Substitutions in a minibinder for a Bacillales helix-turn-helix protein

The target is a helix-turn-helix domain-containing protein from Bacillales, possibly just one domain of it, with this sequence: MIQEEQEDITAKNLIRQVMAMDLNYMIGVNDASLICGLSPGYIKNLCAEGKIPAKKIGKTWIIDKRYIEKKG

Its binding site is a mostly hydrophobic helical surface, bordered by positive charges, loops and strands. The binder is a helical, 76-residue minibinder that starts as: SMEATVLFLVRFFKTPEFQAIYQAVKREPEKAEKYVRRGAALIRREAGKHPREFSPAKIEELARALEEVLQDIANQ

Here is the predicted structure of the unmutated complex.
């Protein structure tokens, strides 16, 4: 079970983590929901289960949109 | 909220304006102080466009944190 609060989540550490990402493909859960039609809550669950490639920064999931299937 | 901050930073770091500052810090680390201050001014301006998401105190927190990160990069 992931702790609700990461230790040392400072603004500095947050900035470092985001700067290190490949930002061209990164979207939030709500944008992923718009693309694939799944609810944001369901997408958060898929991220937590490792079923879609995502990174968790603090409590926020950042998703690589290249792995999001468009709603048909 | 944390989500709003993360998504703002993703958009902010992608901008050509920030990328130019970041590359200048890396290229001329011994002269980085002015570029570090420019980065802080830029994030203050951009975060200030979202007053429902970012209080003045939060904006200053982000600006100071960005200065520290850029200065650390310059010192490497």
């Amino acid at each position: 079970m992931i702790q609700e609060e990461q230790e040392d989540i400072t603004a500095k550490n947050l900035i470092r983590q985001v700067m290190a990402m490949d930002l061209n493909y990164m979207i939030g859960v709500n944008d992923a929901s718009l693309i694939c039609g799944l609810s944001p809550g369901y997408i958060k669950n898929l991220c937590a289960e490792g079923k879609i490639p995502a990174k968790k920064i603090g409590k926020t999931w950042i998703i690589d949109k290249r792995y999001i299937e468009k709603k048909g | 909220s944390m989500e709003a901050t993360v998504l703002f930073l993703v958009r902010f770091f992608k901008t050509p304006e920030f990328q130019a500052i970041y590359q200048a810090v890396k290229r001329e680390p011994e002269k980085a102080e002015k570029y570090v201050r420019r980065g802080a001014a830029l994030i203050r301006r951009e975060a200030g466009k979202h007053p429902r998401e970012f209080s003045p105190a939060k904006i200053e927190e982000l600006a100071r944190a960005l200065e520290e990160v850029l200065q650390d990069i310059a010192n490497q």

In the starting model, binder helix 1 lies across target Leu14, Ile15, Val18 and Met19 and reaches Leu23, Thr60 and Ile62. Helix 2 touches target Met19, and helix 4 runs past target Ala11, Lys12, Ile15 and Arg16. Every structure and binding effect here, however believable, is computed and not measured. Each round makes one substitution in the parent sequence, meaning the best design so far.

What happens when binder helix 1 takes Val10→Glu? The variant is predicted to bind more weakly, so valine stays. Val10 rests against target Leu23, and a charge is probably unwelcome in such oily surroundings. The model cannot place the variant reliably, so there are no new contacts to check this against.

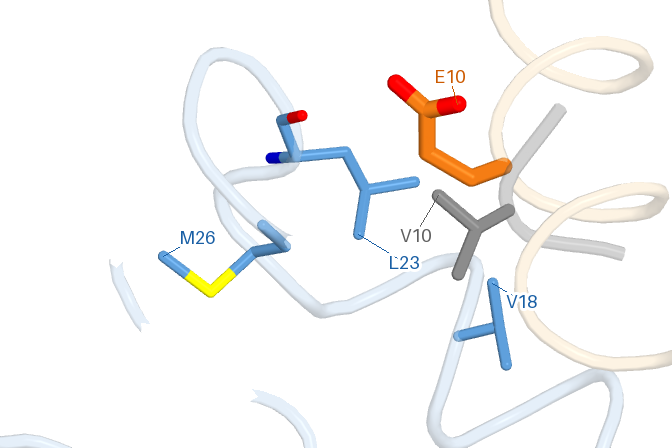
Binder Val10→Glu is shown with the old side chain in gray, the new one in orange, and target Val18, Leu23 and Met26 in blue. Each close-up shows one of several predicted models, with close polar atoms joined by dashes; the text counts only contacts that most of the models share.

How does Asp72→Asn in binder helix 4 fare? Predicted binding is about the same, and the parent sequence stands. Asp72 forms salt bridges with target Lys12 and Arg16, whereas the similarly shaped but neutral asparagine only grazes Arg16. These bridges seem to add little, as is common for charge pairs exposed to water.

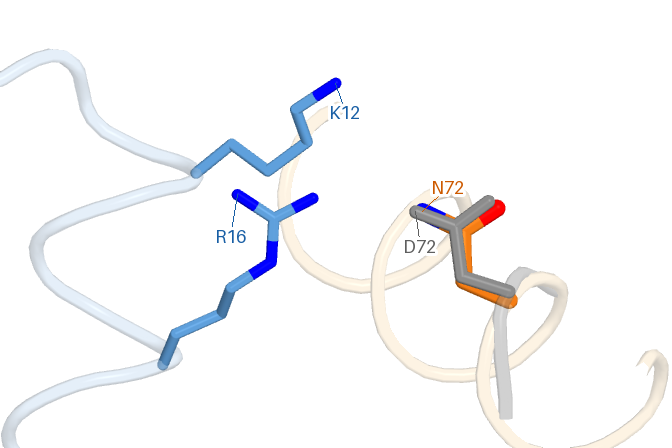
Binder Asp72→Asn appears beside target Lys12 and Arg16.

What does Phe13→Tyr, which adds a hydroxyl, do in binder helix 1? It makes a poorer predicted binder and is dropped. Phe13 nestles against target Ile15, Val18 and Met19, while the tyrosine variant has no dependable modelled position. This nonpolar patch may offer the hydroxyl neither room nor a hydrogen-bond partner.

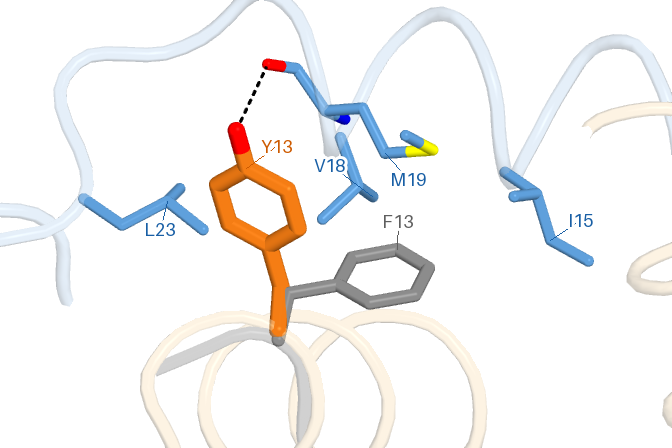
Target Ile15, Val18, Met19 and Leu23 are drawn around binder Phe13→Tyr.

What comes of reversing a charge in binder helix 1 with Glu3→Lys? The modelled interaction hardly changes, so glutamate remains. Glu3 lies against target Thr60, and lysine merely brushes Thr60 and Asn30. Elsewhere, binder Lys14 gains a hydrogen bond to the backbone of target Leu23. The sign of the charge at position 3 appears unimportant.

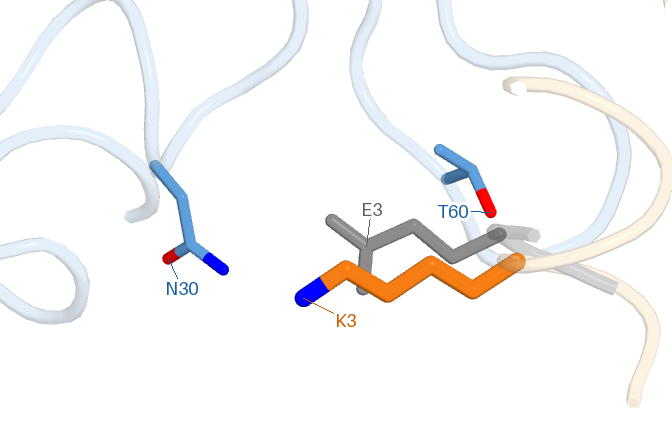
Binder Glu3→Lys is shown with target Asn30 and Thr60.

How does the design respond to Glu61→Leu in binder helix 4? It is about as likely to bind, by the model, and the substitution is not kept. Glu61 touches target Ala11, and leucine also reaches Glu7 and Asp8. Binder Val6, Val10 and Lys14 pick up target Ile57, Val18 and Asn24, respectively. Wider contact, then, need not improve a prediction.

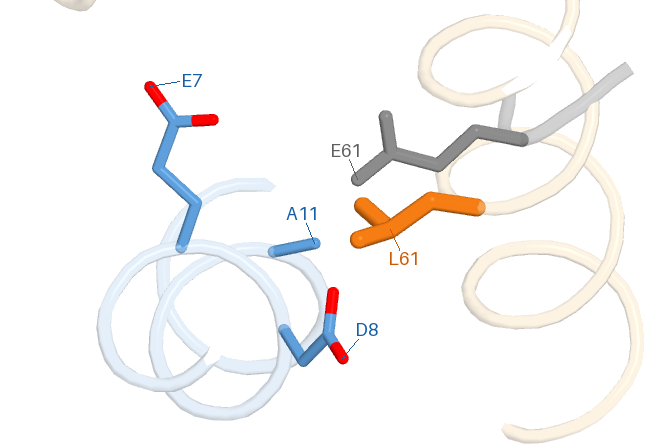
Binder Glu61→Leu appears with target Glu7, Asp8 and Ala11.

What about Phe18→Glu in binder helix 2? This design is predicted to bind more tightly and becomes the parent sequence. Phe18 leans on target Met19, but glutamate makes no lasting contact with the target. Meanwhile, binder Val6 gains target Ile57, and binder Glu3 loosens from Thr60. The contacts do not explain the gain, though they suggest that the ring is dispensable.

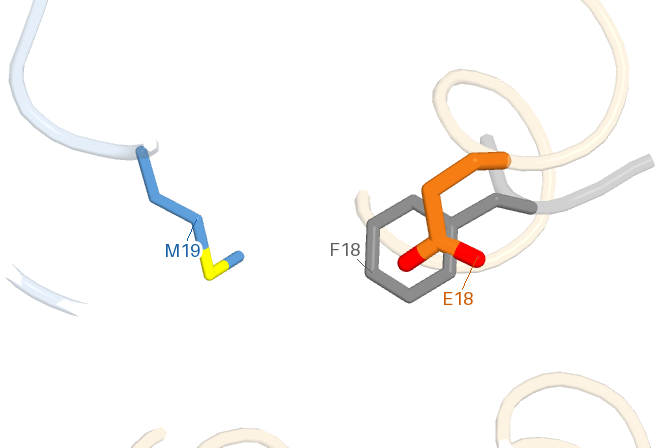
Binder Phe18→Glu is drawn near target Met19.

What follows from removing a methyl group in binder helix 4 with Ala65→Gly? Predicted binding holds roughly level, and alanine is retained. Ala65 sits against target Ala11 and Lys12, while glycine only skims these and Ile15. Binder Glu61 also loses target Ala11, binder Val69 loses Arg16, and binder Glu68 gives up its salt bridge to Lys12. This part of the interface apparently tolerates some loosening.

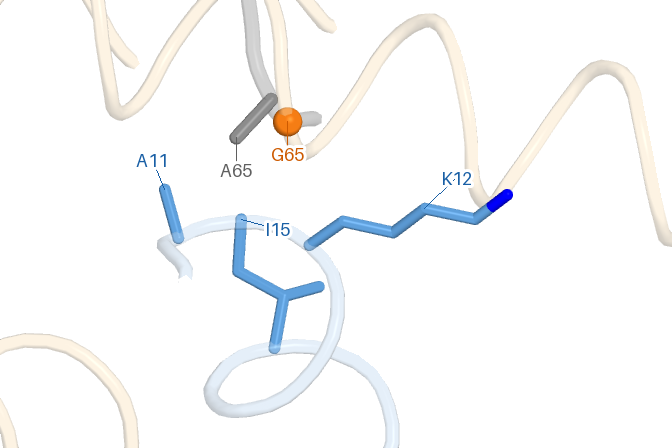
Target Ala11, Lys12 and Ile15 accompany binder Ala65→Gly.

How does Leu9→Tyr in binder helix 1 turn out? The modelled interaction gets weaker, so the parent sequence keeps leucine. Either side chain meets target Leu14, Ile15 and Val18. With tyrosine, however, binder Val10 loses target Leu23, and binder Glu61 and Ala65 lose Ala11. The bulky, rigid ring may prop the neighbouring surfaces apart.

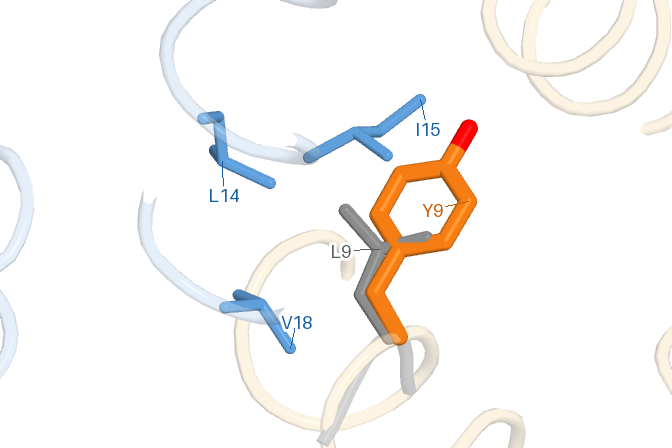
Binder Leu9→Tyr is shown against target Leu14, Ile15 and Val18.

What is the effect of Met2→Glu at the start of binder helix 1? The result is a better predicted binder, and Glu2 is carried forward alongside Glu18. In the parent sequence, Met2 makes only glancing contact with target Ile9 and Leu14. Glutamate settles against the target's loop residues Ile9, Gly58 and Lys59 and hydrogen-bonds to the Lys59 backbone. A carboxylate readily accepts hydrogen bonds from backbone amides, which plausibly anchors this end of the helix.

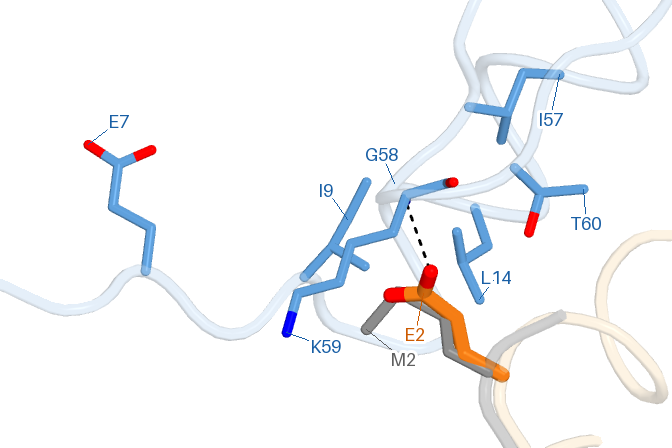
Binder Met2→Glu appears among target residues including Ile9, Leu14, Gly58, Lys59 and Thr60.

What does a longer acid, Asp72→Glu, do in binder helix 4? It leaves predicted binding much as it is and is not adopted. Glutamate forms the same salt bridges to target Lys12 and Arg16 as aspartate, and binder Val10 gains contact with target Ile62. The target's flexible basic side chains can probably adjust to either length.

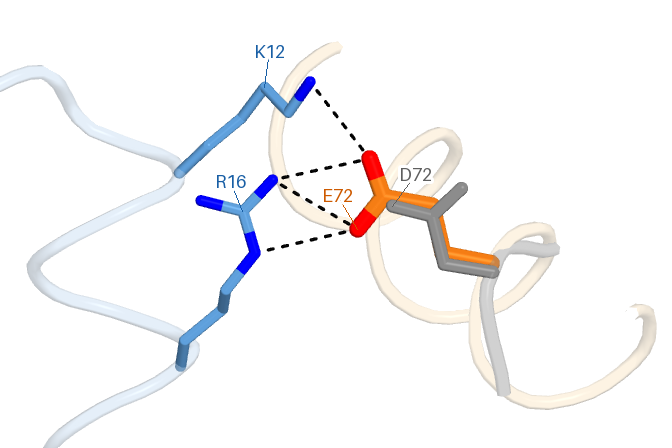
Binder Asp72→Glu is drawn with target Lys12 and Arg16.

What happens with Phe13→Leu in binder helix 1? The design is predicted to bind better, and Leu13 joins the parent sequence. Leucine keeps the ring's contacts with target Val18 and Met19 but gives up Ile15. Taken with the tyrosine round, this suggests that a compact hydrophobic side chain fits here more comfortably than an aromatic one.

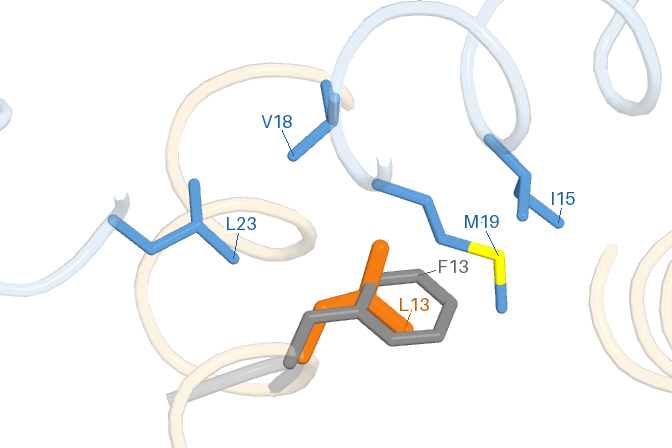
Binder Phe13→Leu is shown beside target Ile15, Val18, Met19 and Leu23.

How does Val69→Glu in binder helix 4 compare? The modelled interaction is about equally strong, so valine stays. Val69 contacts target Lys12, Ile15, Arg16 and Met19. Glutamate lies against Ile15 and Arg16 and forms salt bridges with Lys12 and Arg16, but binder Glu68 loses its bridge to Lys12 and binder Asp72 its bridge to Arg16. The new acid seems simply to take over its neighbours' partners.

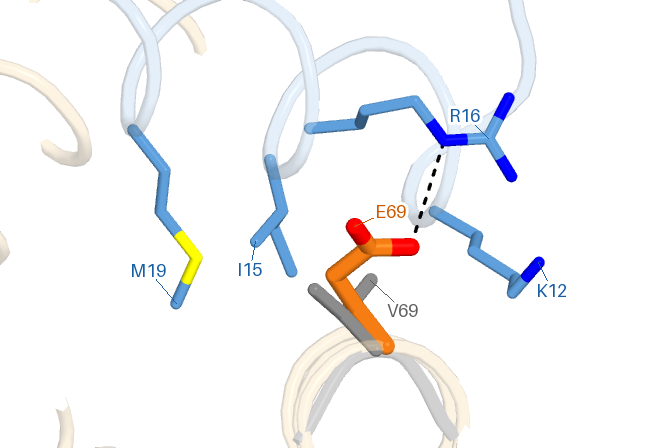
Target Lys12, Ile15, Arg16 and Met19 are drawn with binder Val69→Glu.

What does binder Asp72→Glu do now that Leu13 is in place? Again there is no real change in predicted binding, and aspartate remains. Either acid pairs with target Lys12 and Arg16, so they look interchangeable in this background too.

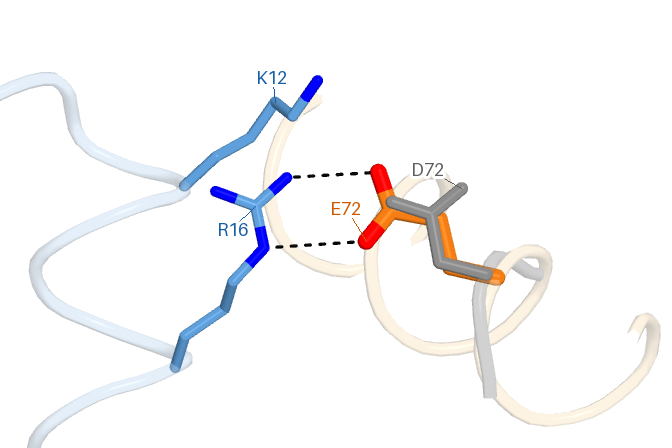
Binder Asp72→Glu appears next to target Lys12 and Arg16.

And what of Arg45→Lys in binder helix 3? By the model, the design is about as likely to bind as before, and arginine is kept. Neither side chain has a persistent contact with the target, and the positive charge is preserved, so the interface presumably feels little difference.

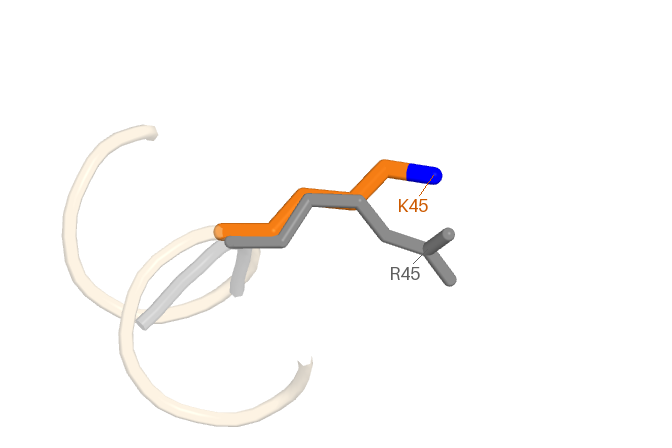
Binder Arg45→Lys is shown with no target residue near enough to draw.

What results from Glu3→Leu in binder helix 1? The variant is predicted to bind far more weakly and is discarded. Glutamate in this parent sequence only brushes target Thr60, and so does leucine, leaving the drop unexplained by contacts. Since lysine is tolerated in an earlier round, the position may need a polar side chain of either charge.

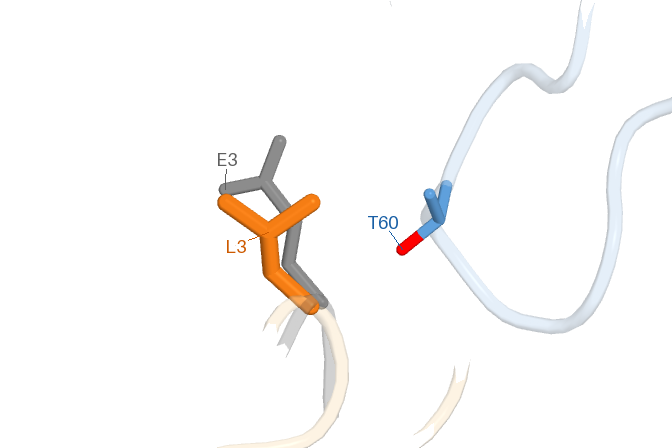
Binder Glu3→Leu is drawn beside target Thr60.

How does Leu9→Met fare in binder helix 1? The modelled interaction gets stronger, and Met9 enters the parent sequence. Like leucine, methionine lies on target Leu14, Ile15 and Val18. The differences show up nearby, where binder Thr5 closes onto target Leu14, and binder Glu2 regains Ile9 and adds a hydrogen bond to Thr60. Unlike tyrosine's stiff ring, a flexible, unbranched chain may let the helix seat itself more snugly.

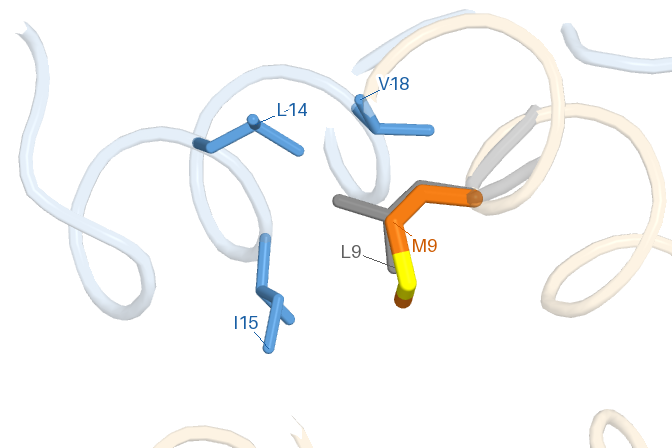
Target Leu14, Ile15 and Val18 appear with binder Leu9→Met.

What happens when binder helix 4 takes Ala65→Lys? The design is much less likely to bind, by the model, so alanine stays. Lysine keeps alanine's contacts with target Ala11 and Lys12 and adds Asp8, but binder Glu2 loses target Ile9 and a hydrogen bond to Thr60. Given that glycine is tolerated, a long, positive side chain may crowd this spot or repel target Lys12, shifting the binder.

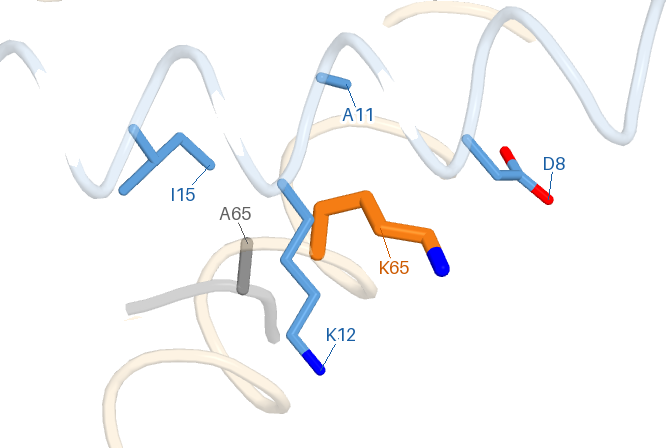
Binder Ala65→Lys is shown among target Asp8, Ala11, Lys12 and Ile15.

What does Glu2→Val do in binder helix 1? The variant is predicted to bind worse, and glutamate is retained. Glu2 fits against target Ile9, Gly58 and Lys59, with hydrogen bonds to the backbone of Lys59 and Thr60 and to the Thr60 side chain. Valine scarcely reaches Thr60, although binder Val10 gains target Met26. As with methionine, the likely shortcoming is the lack of a carboxylate to make those bonds.

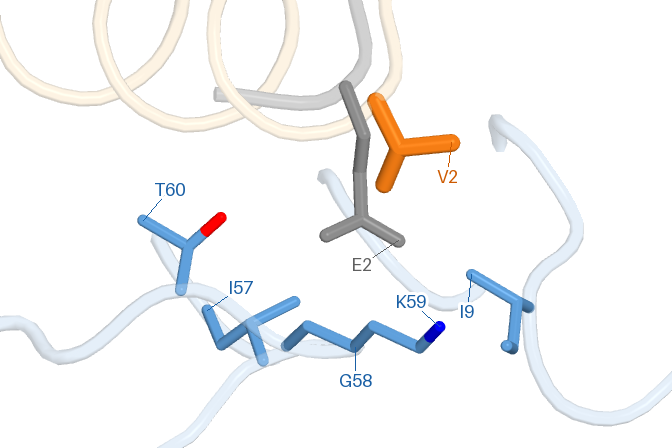
Binder Glu2→Val appears with target Ile9, Ile57, Gly58, Lys59 and Thr60.

The best design overall carries Met2→Glu, Leu9→Met, Phe13→Leu and Phe18→Glu. It is predicted to bind far better than the starting design, and its interface is modelled with confidence. Its sequence is: SEEATVLFMVRFLKTPEEQAIYQAVKREPEKAEKYVRRGAALIRREAGKHPREFSPAKIEELARALEEVLQDIANQ

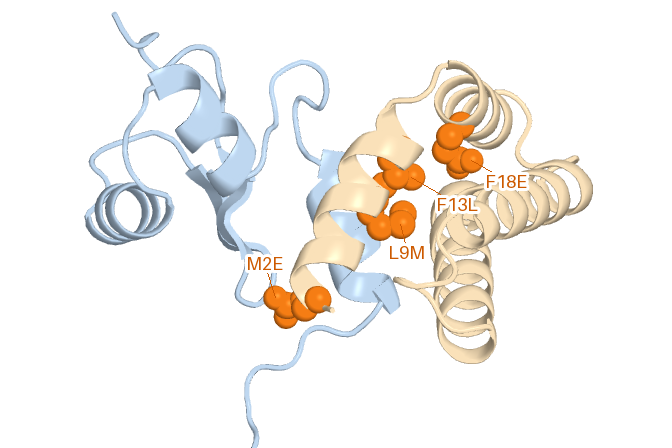
The whole final complex is shown with the target in pale blue, the binder in pale orange, and the side chains that differ from the start as orange spheres.

Against this target, the predictions favor a nonaromatic, hydrophobic face on binder helix 1. Val6 covers target Leu14, Ile57, Thr60 and Ile62, while Met9, Val10 and Leu13 together cover Leu14, Ile15, Val18 and Met19. Flexible methionine suits position 9 and compact leucine suits position 13. They also favor glutamate at binder position 2, where it hydrogen-bonds to target Lys59 and Thr60. For less evident reasons, position 3 does better with a charged residue than with leucine, and position 18 with glutamate than with phenylalanine.

On binder helix 4, the predictions favor a small residue at position 65. Leu66 and Val69 rest on target Ile15, and Glu68 and Asp72 face the positive patch of target Lys12 and Arg16, although adding, lengthening or neutralizing an acid there changes little. The binder choices to avoid, by the model, are tyrosine at 9 or 13, glutamate at 10, a hydrophobic residue at 2 and, above all, leucine at 3 or lysine at 65.